Varying a nanobody against a HigA antidote protein

The target is an addiction module antidote protein of the HigA family, from Acidaminococcus.

Target sequence: MSNTIVYEDGTAFHPGSYLEDLLDDWQMTPAQFAHKLGKPLETVDQLLAGEIPVDLELASKLEEATEISAAAWLNLQFMFDEKVEAHKK

Starting nanobody, numbered sequentially rather than by an antibody scheme: ELQLVESGGGLVQAGGSLTVSCAASGDISDINVLGWSRQAPGKERELVAEITNEELILYADTVKGRFTISRDNAKNTLYLQMNSLKPEDTAMYYCAAYTFRVYKIYKHWGQGTQVTVSG

A model of the two together, with the target as the first chain:
Amino acid sequence: MSNTIVYEDGTAFHPGSYLEDLLDDWQMTPAQFAHKLGKPLETVDQLLAGEIPVDLELASKLEEATEISAAAWLNLQFMFDEKVEAHKK
Amino acid sequence: ELQLVESGGGLVQAGGSLTVSCAASGDISDINVLGWSRQAPGKERELVAEITNEELILYADTVKGRFTISRDNAKNTLYLQMNSLKPEDTAMYYCAAYTFRVYKIYKHWGQGTQVTVSG
């Protein structure tokens, strides 16, 4: 699972792992979500796979589509980046 | 259990200032984002401002330059300083918090505090 990285002392969760869980709860496909988000399916697939970061623009669209605020999505990205950075080398 | 309690609302003349507060208590260790939303009668609740643990701050366009969000981590208290108030700022102001657990996002709301701006 590329949206989750397991380290000895913890796990880094990409925002895509939280989105995956939301879509499972909603029983919504990535294609349906891409339509709701206003982005290509490829973008949603990449986000779910943890292959692209959530920047301000994407966070704003996620807010509109999920009702979870842009600040919350950006904070999830920050937490992921911080955990990854702490384990470089 | 996380509890959010707003206070400081009241009646203010247009052009005036007011600060509202939100005290967080209980299971506060998992709070990652704090924010203010407001709801005027007959309107949908709208996001006003948010602040993250790392001091990222986002404002709605309608309040930029007039409102300032801040937090005091020692007191577990969130503030919204509202300046240059307009009648259209009249609303119930709600404190909200996000907590994150494995794959889950949780949003918590306070009971609200009323701000009324008279012209």
């Amino acid at each position: 699972m590329s949206n989750t990285i397991v380290y000895e002392d913890g796990t880094a969760f990409h925002p895509g792992s939280y989105l995956e869980d939301l879509l499972d709860d909603w029983q919504m496909t990535p294609a349906q979500f891409a339509h709701k988000l206003g982005k290509p399916l490829e973008t949603v697939d990449q986000l779910l796979a943890g292959e692209i970061p959530v920047d301000l623009e994407l966070a704003s669209k996620l807010e509109e589509a999920t009702e979870i605020s842009a600040a919350a999505w950006l904070n999830l990205q920050f937490m992921f980046d911080e955990k990854v950075e702490a384990h470089k080398k | 259990e996380l509890q959010l309690v707003e206070s400081g609302g009241g009646l203010v003349q247009a052009g005036g200032s007011l600060t509202v507060s939100c005290a967080a208590s209980g299971d506060i260790s998992d709070i990652n984002v704090l924010g203010w939303s407001r709801q005027a009668p007959g309107k949908e609740r709208e996001l006003v401002a948010e602040i993250t643990n790392e001091e990222l701050i986002l404002y709605a366009d309608t309040v930029k330059g007039r409102f300032t969000i801040s937090r005091d981590n020692a007191k577990n208290t969130l503030y919204l300083q509202m300046n240059s108030l307009k009648p259209e700022d009249t609303a119930m102001y709600y404190c909200a918090a996000y907590t994150f657990r494995v794959y889950k996002i949780y949003k918590h709301w306070g009971q609200g505090t009323q701000v009324t701006v008279s012209g």

All structures and binding effects described here are predicted by computation, and none was measured.

The first variant, Y98→I in the binder's CDR3 loop, gives a predicted loss against the start. Tyrosine lies against the target's I68, S69 and A72 and hydrogen bonds to the S69 backbone. Isoleucine keeps only A72, probably because it lacks both the reach and the hydroxyl. The start remains the working design.

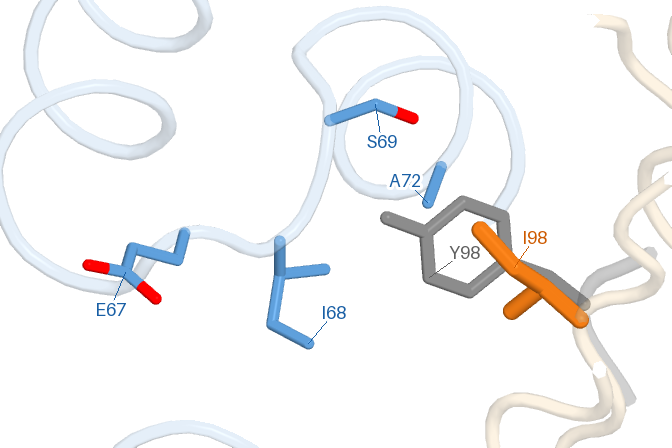
Y98→I beside target I68, S69 and A72, with the old side chain gray, the new one orange and target residues blue. These views use one predicted model apiece and draw its polar contacts as dashes; only those that persist from model to model count as bonds in the text.

V33→Y, in CDR1, brings a large predicted loss. Valine nestles against A71, A72 and N75 on a target helix, whereas the tyrosine variant cannot be placed reliably. Alanines let a partner come close, which may leave no room for a ring.

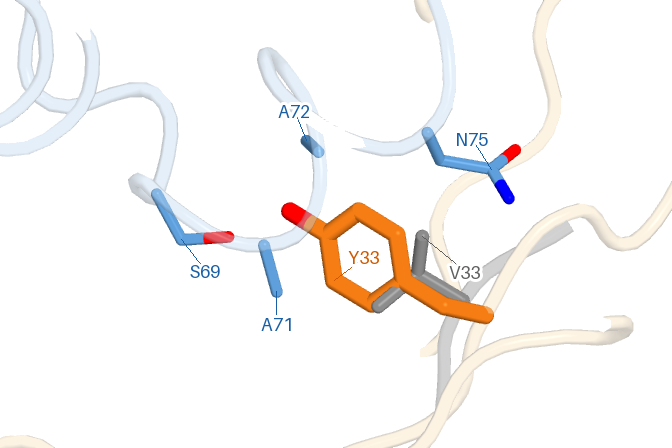
V33→Y laid onto the earlier design's pose, near target A71, A72 and N75.

Pairing F100→I with Y103→F in CDR3 produces a large predicted loss. Position 100 gives up the target's A72, N75 and M79, keeping L76 and adding Y18. Position 103 stays on target D21 and trades S17 for F13 and Y18. Poorer coverage of the helix is a plausible cause, but the mutations' effects cannot be separated.

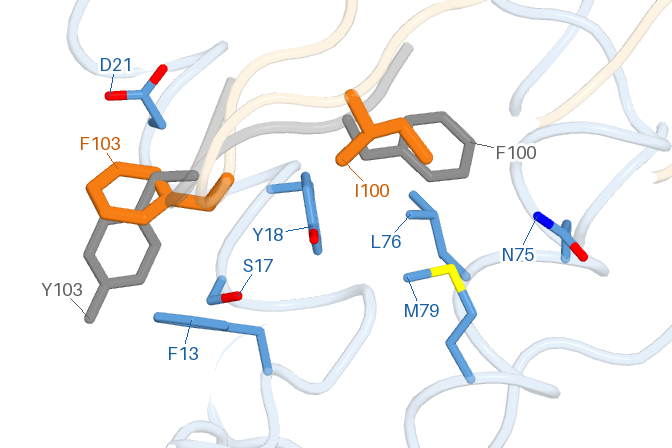
F100→I and Y103→F with target F13, Y18, D21, L76 and M79.

E54→M, in CDR2, leaves the prediction about the same. Methionine still meets target F78 and also reaches N75. That asparagine gains hydrogen bonds from binder T52 and N53 but loses contact with V33 and F100, so the changes may cancel. The mutation is not kept.

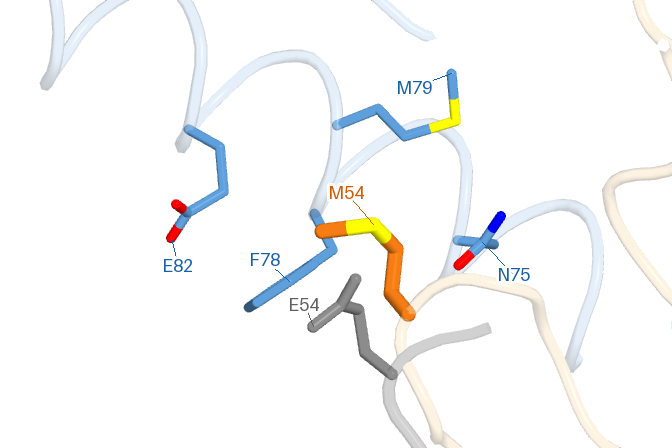
E54→M near target N75, F78, M79 and E82.

Together, N32→S and V33→A in CDR1 cause a large predicted loss. Beforehand, N32 only grazes the target's N75 and M79 while V33 fits against the helix; afterward, no dependable binding arrangement emerges. Alanine may leave a gap, though the serine could share the blame.

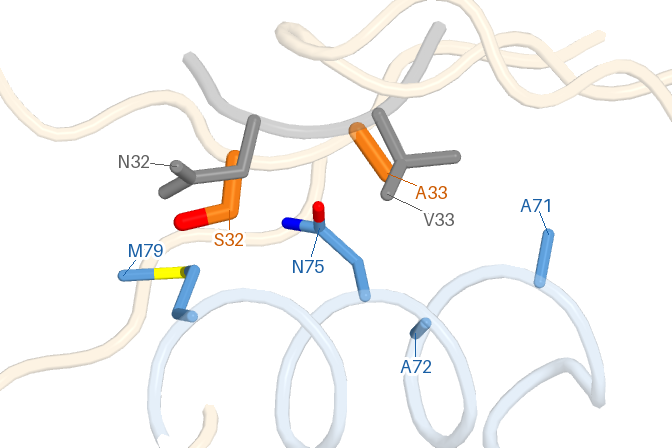
N32→S and V33→A with target A71, A72, N75 and M79.

With I105→W in CDR3, the result is a predicted loss. Tryptophan retains isoleucine's hydrophobic partners on the target, Y18, I68 and L76, and adds W73. However, binder Y98 no longer rests against target S69, suggesting that the bulky ring disturbs its surroundings.

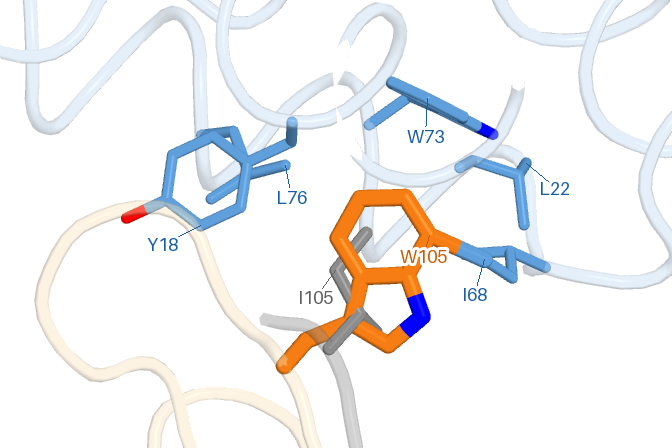
I105→W among target Y18, I68, W73 and L76.

K104→Y, also in CDR3, comes out as a predicted loss. Lysine forms salt bridges with the target's helical residues D21 and D25. Tyrosine still touches D21 but has no charge to offer, and a new hydrogen bond from the binder's R101 backbone to target Y18 apparently fails to compensate.

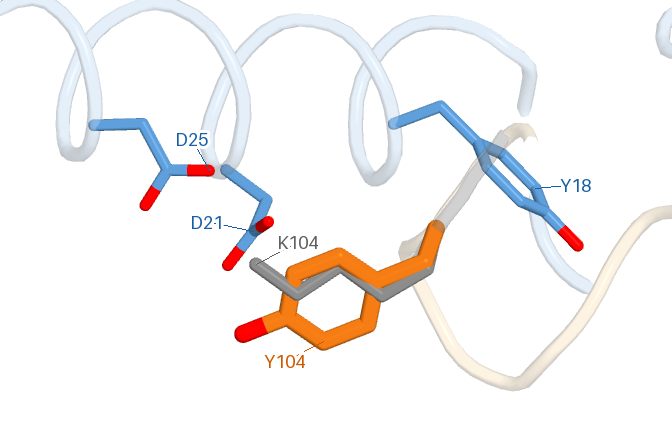
K104→Y beside target Y18, D21 and D25.

The CDR2 mutation E50→M leads to a large predicted loss. Glutamate contacts target A71 and hydrogen bonds to S69, though it sits near the similarly charged E63. With methionine, the modelled complex becomes uncertain. The hydrogen bond may be worth more than any relief from repulsion.

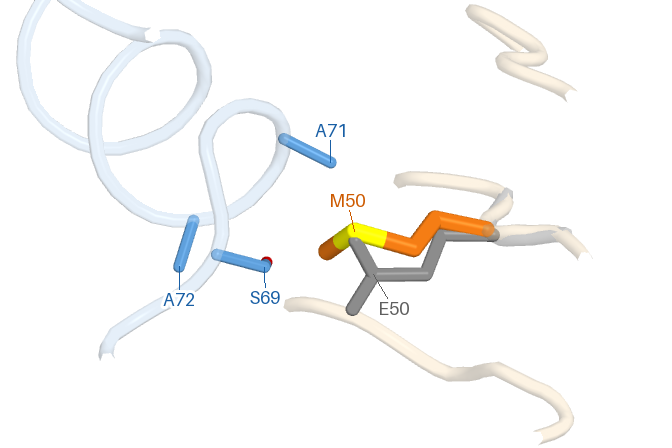
E50→M laid onto the earlier design's pose, near target S69, A71 and A72.

Combining E54→Y with F100→L makes little predicted difference. Tyrosine spans target F78 and M79, while leucine holds L76 and M79 but lets go of A72 and N75. Binder T52 and N53 gain hydrogen bonds to N75, and V33 and I105 lose some packing. Benefits and costs may balance, and neither mutation is kept.

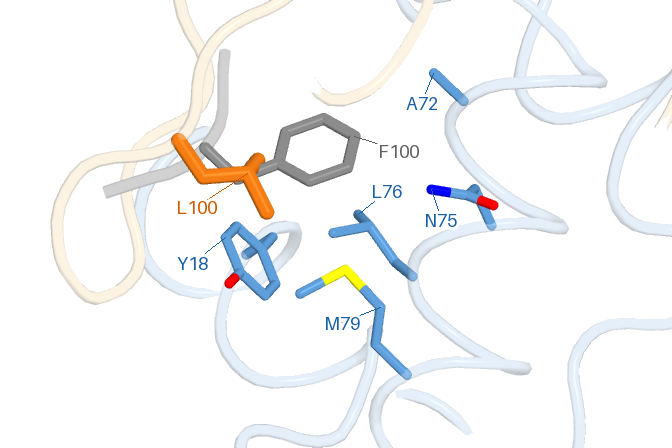
F100→L with target A72, N75, L76 and M79.

I28→V with E54→N yields a predicted gain, and this becomes the working design. Position 28, in CDR1, has no lasting target contact in either form. Asparagine 54 stays against target F78 and hydrogen bonds to N75, as binder N53 now does too. Amides can both donate and accept hydrogen bonds, so this pairing is an appealing explanation, but neither mutation is tested alone.

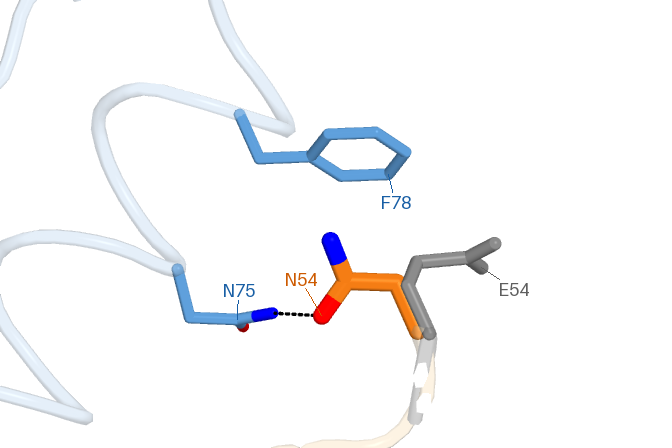
E54→N beside target N75 and F78.

Y98→R results in a large predicted loss. Where tyrosine covers the target's I68, S69 and A72, arginine leaves the binder without a convincing placement. A flexible, charged chain seems a poor substitute for a flat ring on this loop and the adjoining helix.

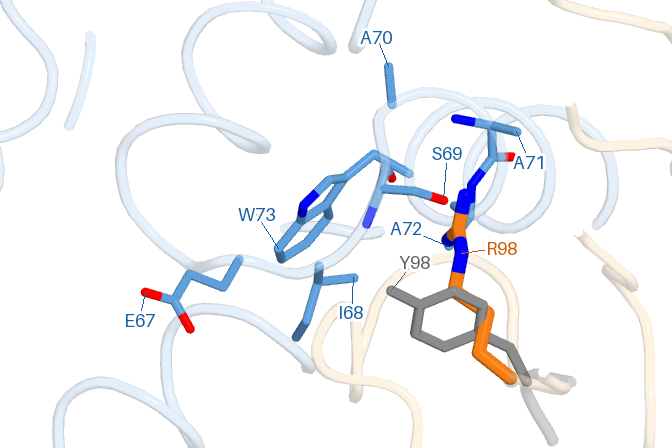
Y98→R laid onto the earlier design's pose, near target I68, S69 and A72.

At the same position, Y98→S shows a large predicted loss. Serine sustains none of tyrosine's contacts, and binder V33 and I105 slip off target N75 and L76, respectively. A hydroxyl is apparently of little use without a ring to carry it to the target's backbone.

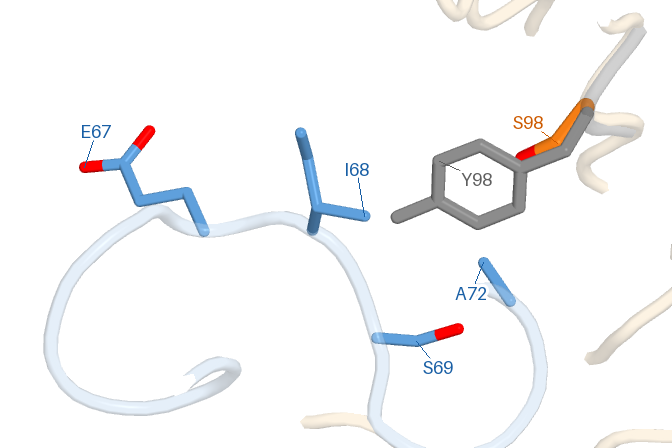
Y98→S with target E67, I68, S69 and A72.

Y103→P delivers a predicted gain and is carried forward. In the working design tyrosine touches target F13, S17, Y18 and D21, and proline keeps only D21. Binder V102 picks up Y18, while V33 and F100 lose target N75. These contacts do not readily explain the gain; perhaps proline's constrained backbone holds CDR3 in a suitable shape.

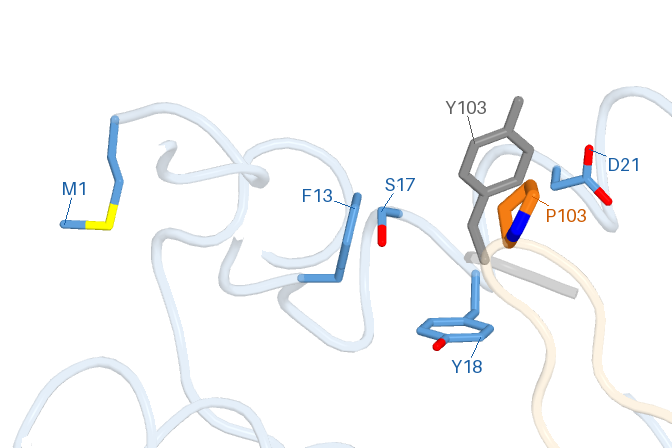
Y103→P near target F13, S17, Y18 and D21.

Two residues along, I105→P incurs a large predicted loss. Isoleucine sits among the target's Y18, I68 and L76, but the proline variant has no trustworthy fit. Proline reaches less far and removes a backbone NH, so it could upset both packing and loop shape.

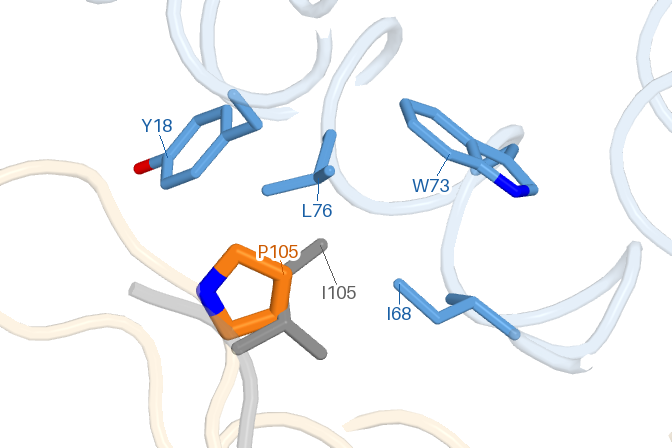
I105→P with target Y18, I68, W73 and L76.

For I105→M, predicted binding is essentially unchanged, and isoleucine stays. Methionine preserves the contacts with target Y18, I68 and L76 and adds W73, as tryptophan does. Reaching W73 thus seems to bring little by itself, though a flexible chain may be easier to accommodate than a broad ring.

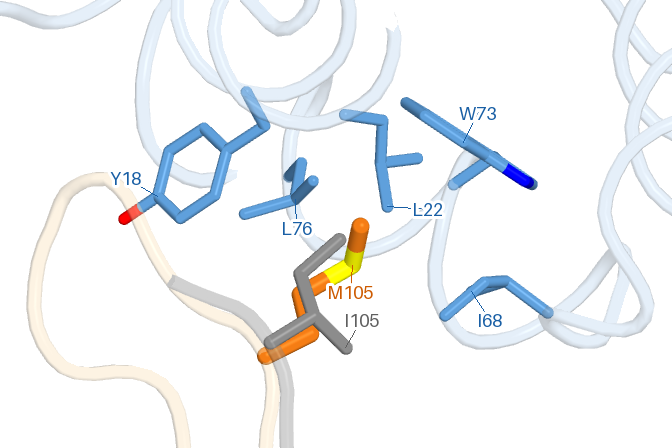
I105→M among target Y18, I68, W73 and L76.

V33→E gives a large predicted loss. Valine here touches target A71 and A72, and glutamate keeps only A71, although binder F100 and the N32 backbone pick up target N75. Burying a charge against nonpolar alanines is likely costly.

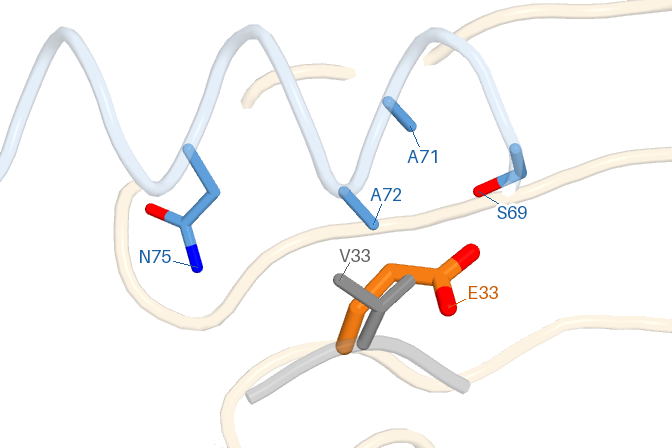
V33→E beside target A71, A72 and N75.

On its own, F100→L registers a predicted loss. Leucine remains on target L76 and M79 but misses A72, suggesting that the ring's span along the helix matters. Its earlier neutral showing may reflect compensation by E54→Y or other differences between those designs.

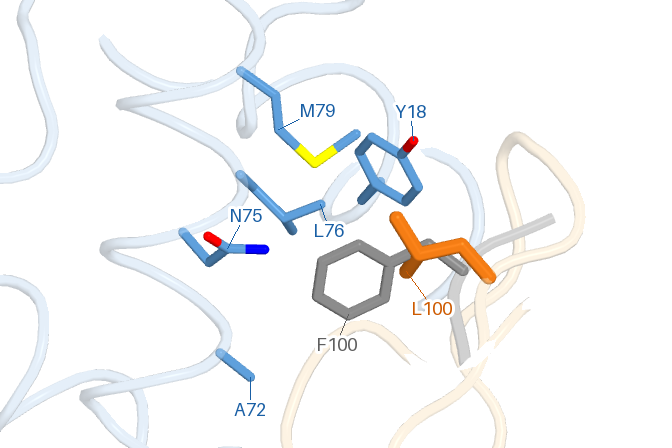
F100→L near target A72, L76 and M79.

D30→S, in CDR1, produces a predicted gain and joins the working design. Neither side chain stays in touch with the target, but binder V33 and F100 both regain target N75. Any effect is presumably indirect, through loop shape or the removal of a negative charge facing an acidic protein.

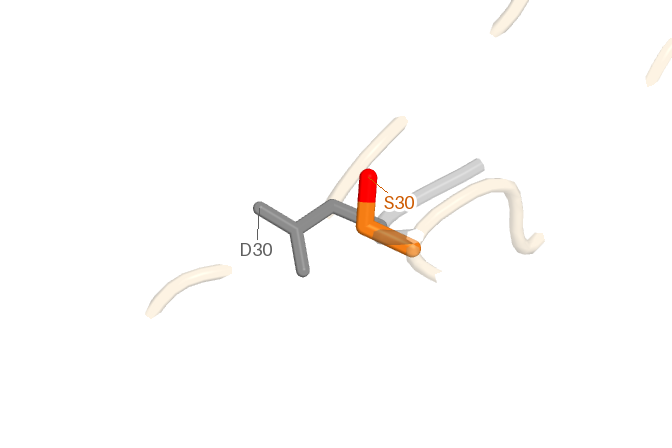
D30→S, with no target residue close enough to be drawn.

L58→H, in CDR2, brings a large predicted loss. Leucine covers target A70 and A71, while histidine meets only A71. Binder V33, T52 and L56 also part from target N75, A71 and L74, respectively, so the more polar ring may unseat this side of the interface.

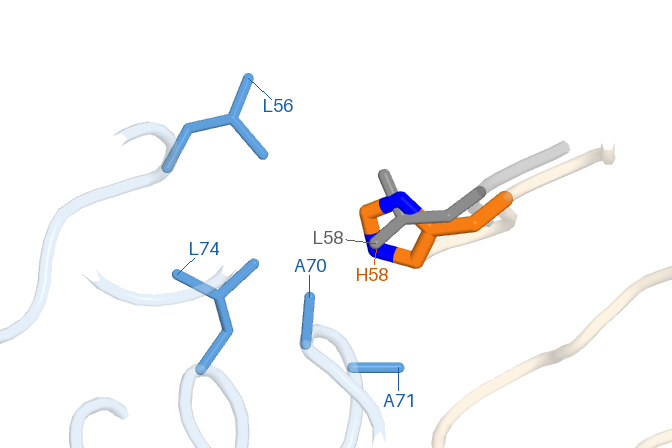
L58→H beside target L56, A70, A71 and L74.

The best design overall carries I28→V, D30→S, E54→N and Y103→P. It shows a large predicted gain over the start, and its interface is modelled with confidence.

Final sequence: ELQLVESGGGLVQAGGSLTVSCAASGDVSSINVLGWSRQAPGKERELVAEITNNELILYADTVKGRFTISRDNAKNTLYLQMNSLKPEDTAMYYCAAYTFRVPKIYKHWGQGTQVTVSG

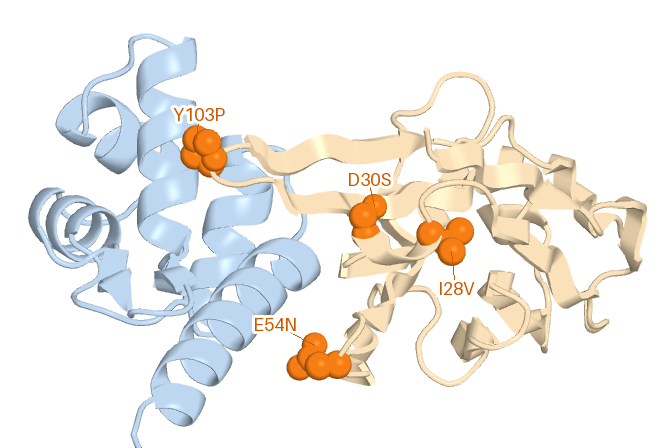
The whole final complex, target pale blue and binder pale orange, with side chains that differ from the start as orange spheres.

The predictions favor a binder that closely follows the target helix from A70 to M79. That means a compact valine at binder position 33, leucine at 58 over the alanines, and phenylalanine at 100 spanning target A72 to M79. Binder Y98 supplies both a ring and a hydrogen bond at the target's I68 and S69 loop, and position 105 suits a medium hydrophobic chain, isoleucine or methionine, against target Y18, I68 and L76.

Around this core, they favor binder E50 bonding to target S69, a positive K104 facing target D21 and D25, and asparagines at 32, 53 and 54 around target N75, although those asparagines' individual contributions are unresolved. Proline at binder position 103 and serine at 30 appear to help indirectly. The changes to avoid are bulk or negative charge at 33, methionine at 50, histidine at 58, loss of the rings at 98 and 100, loss of the charge at 104, and proline or tryptophan at 105.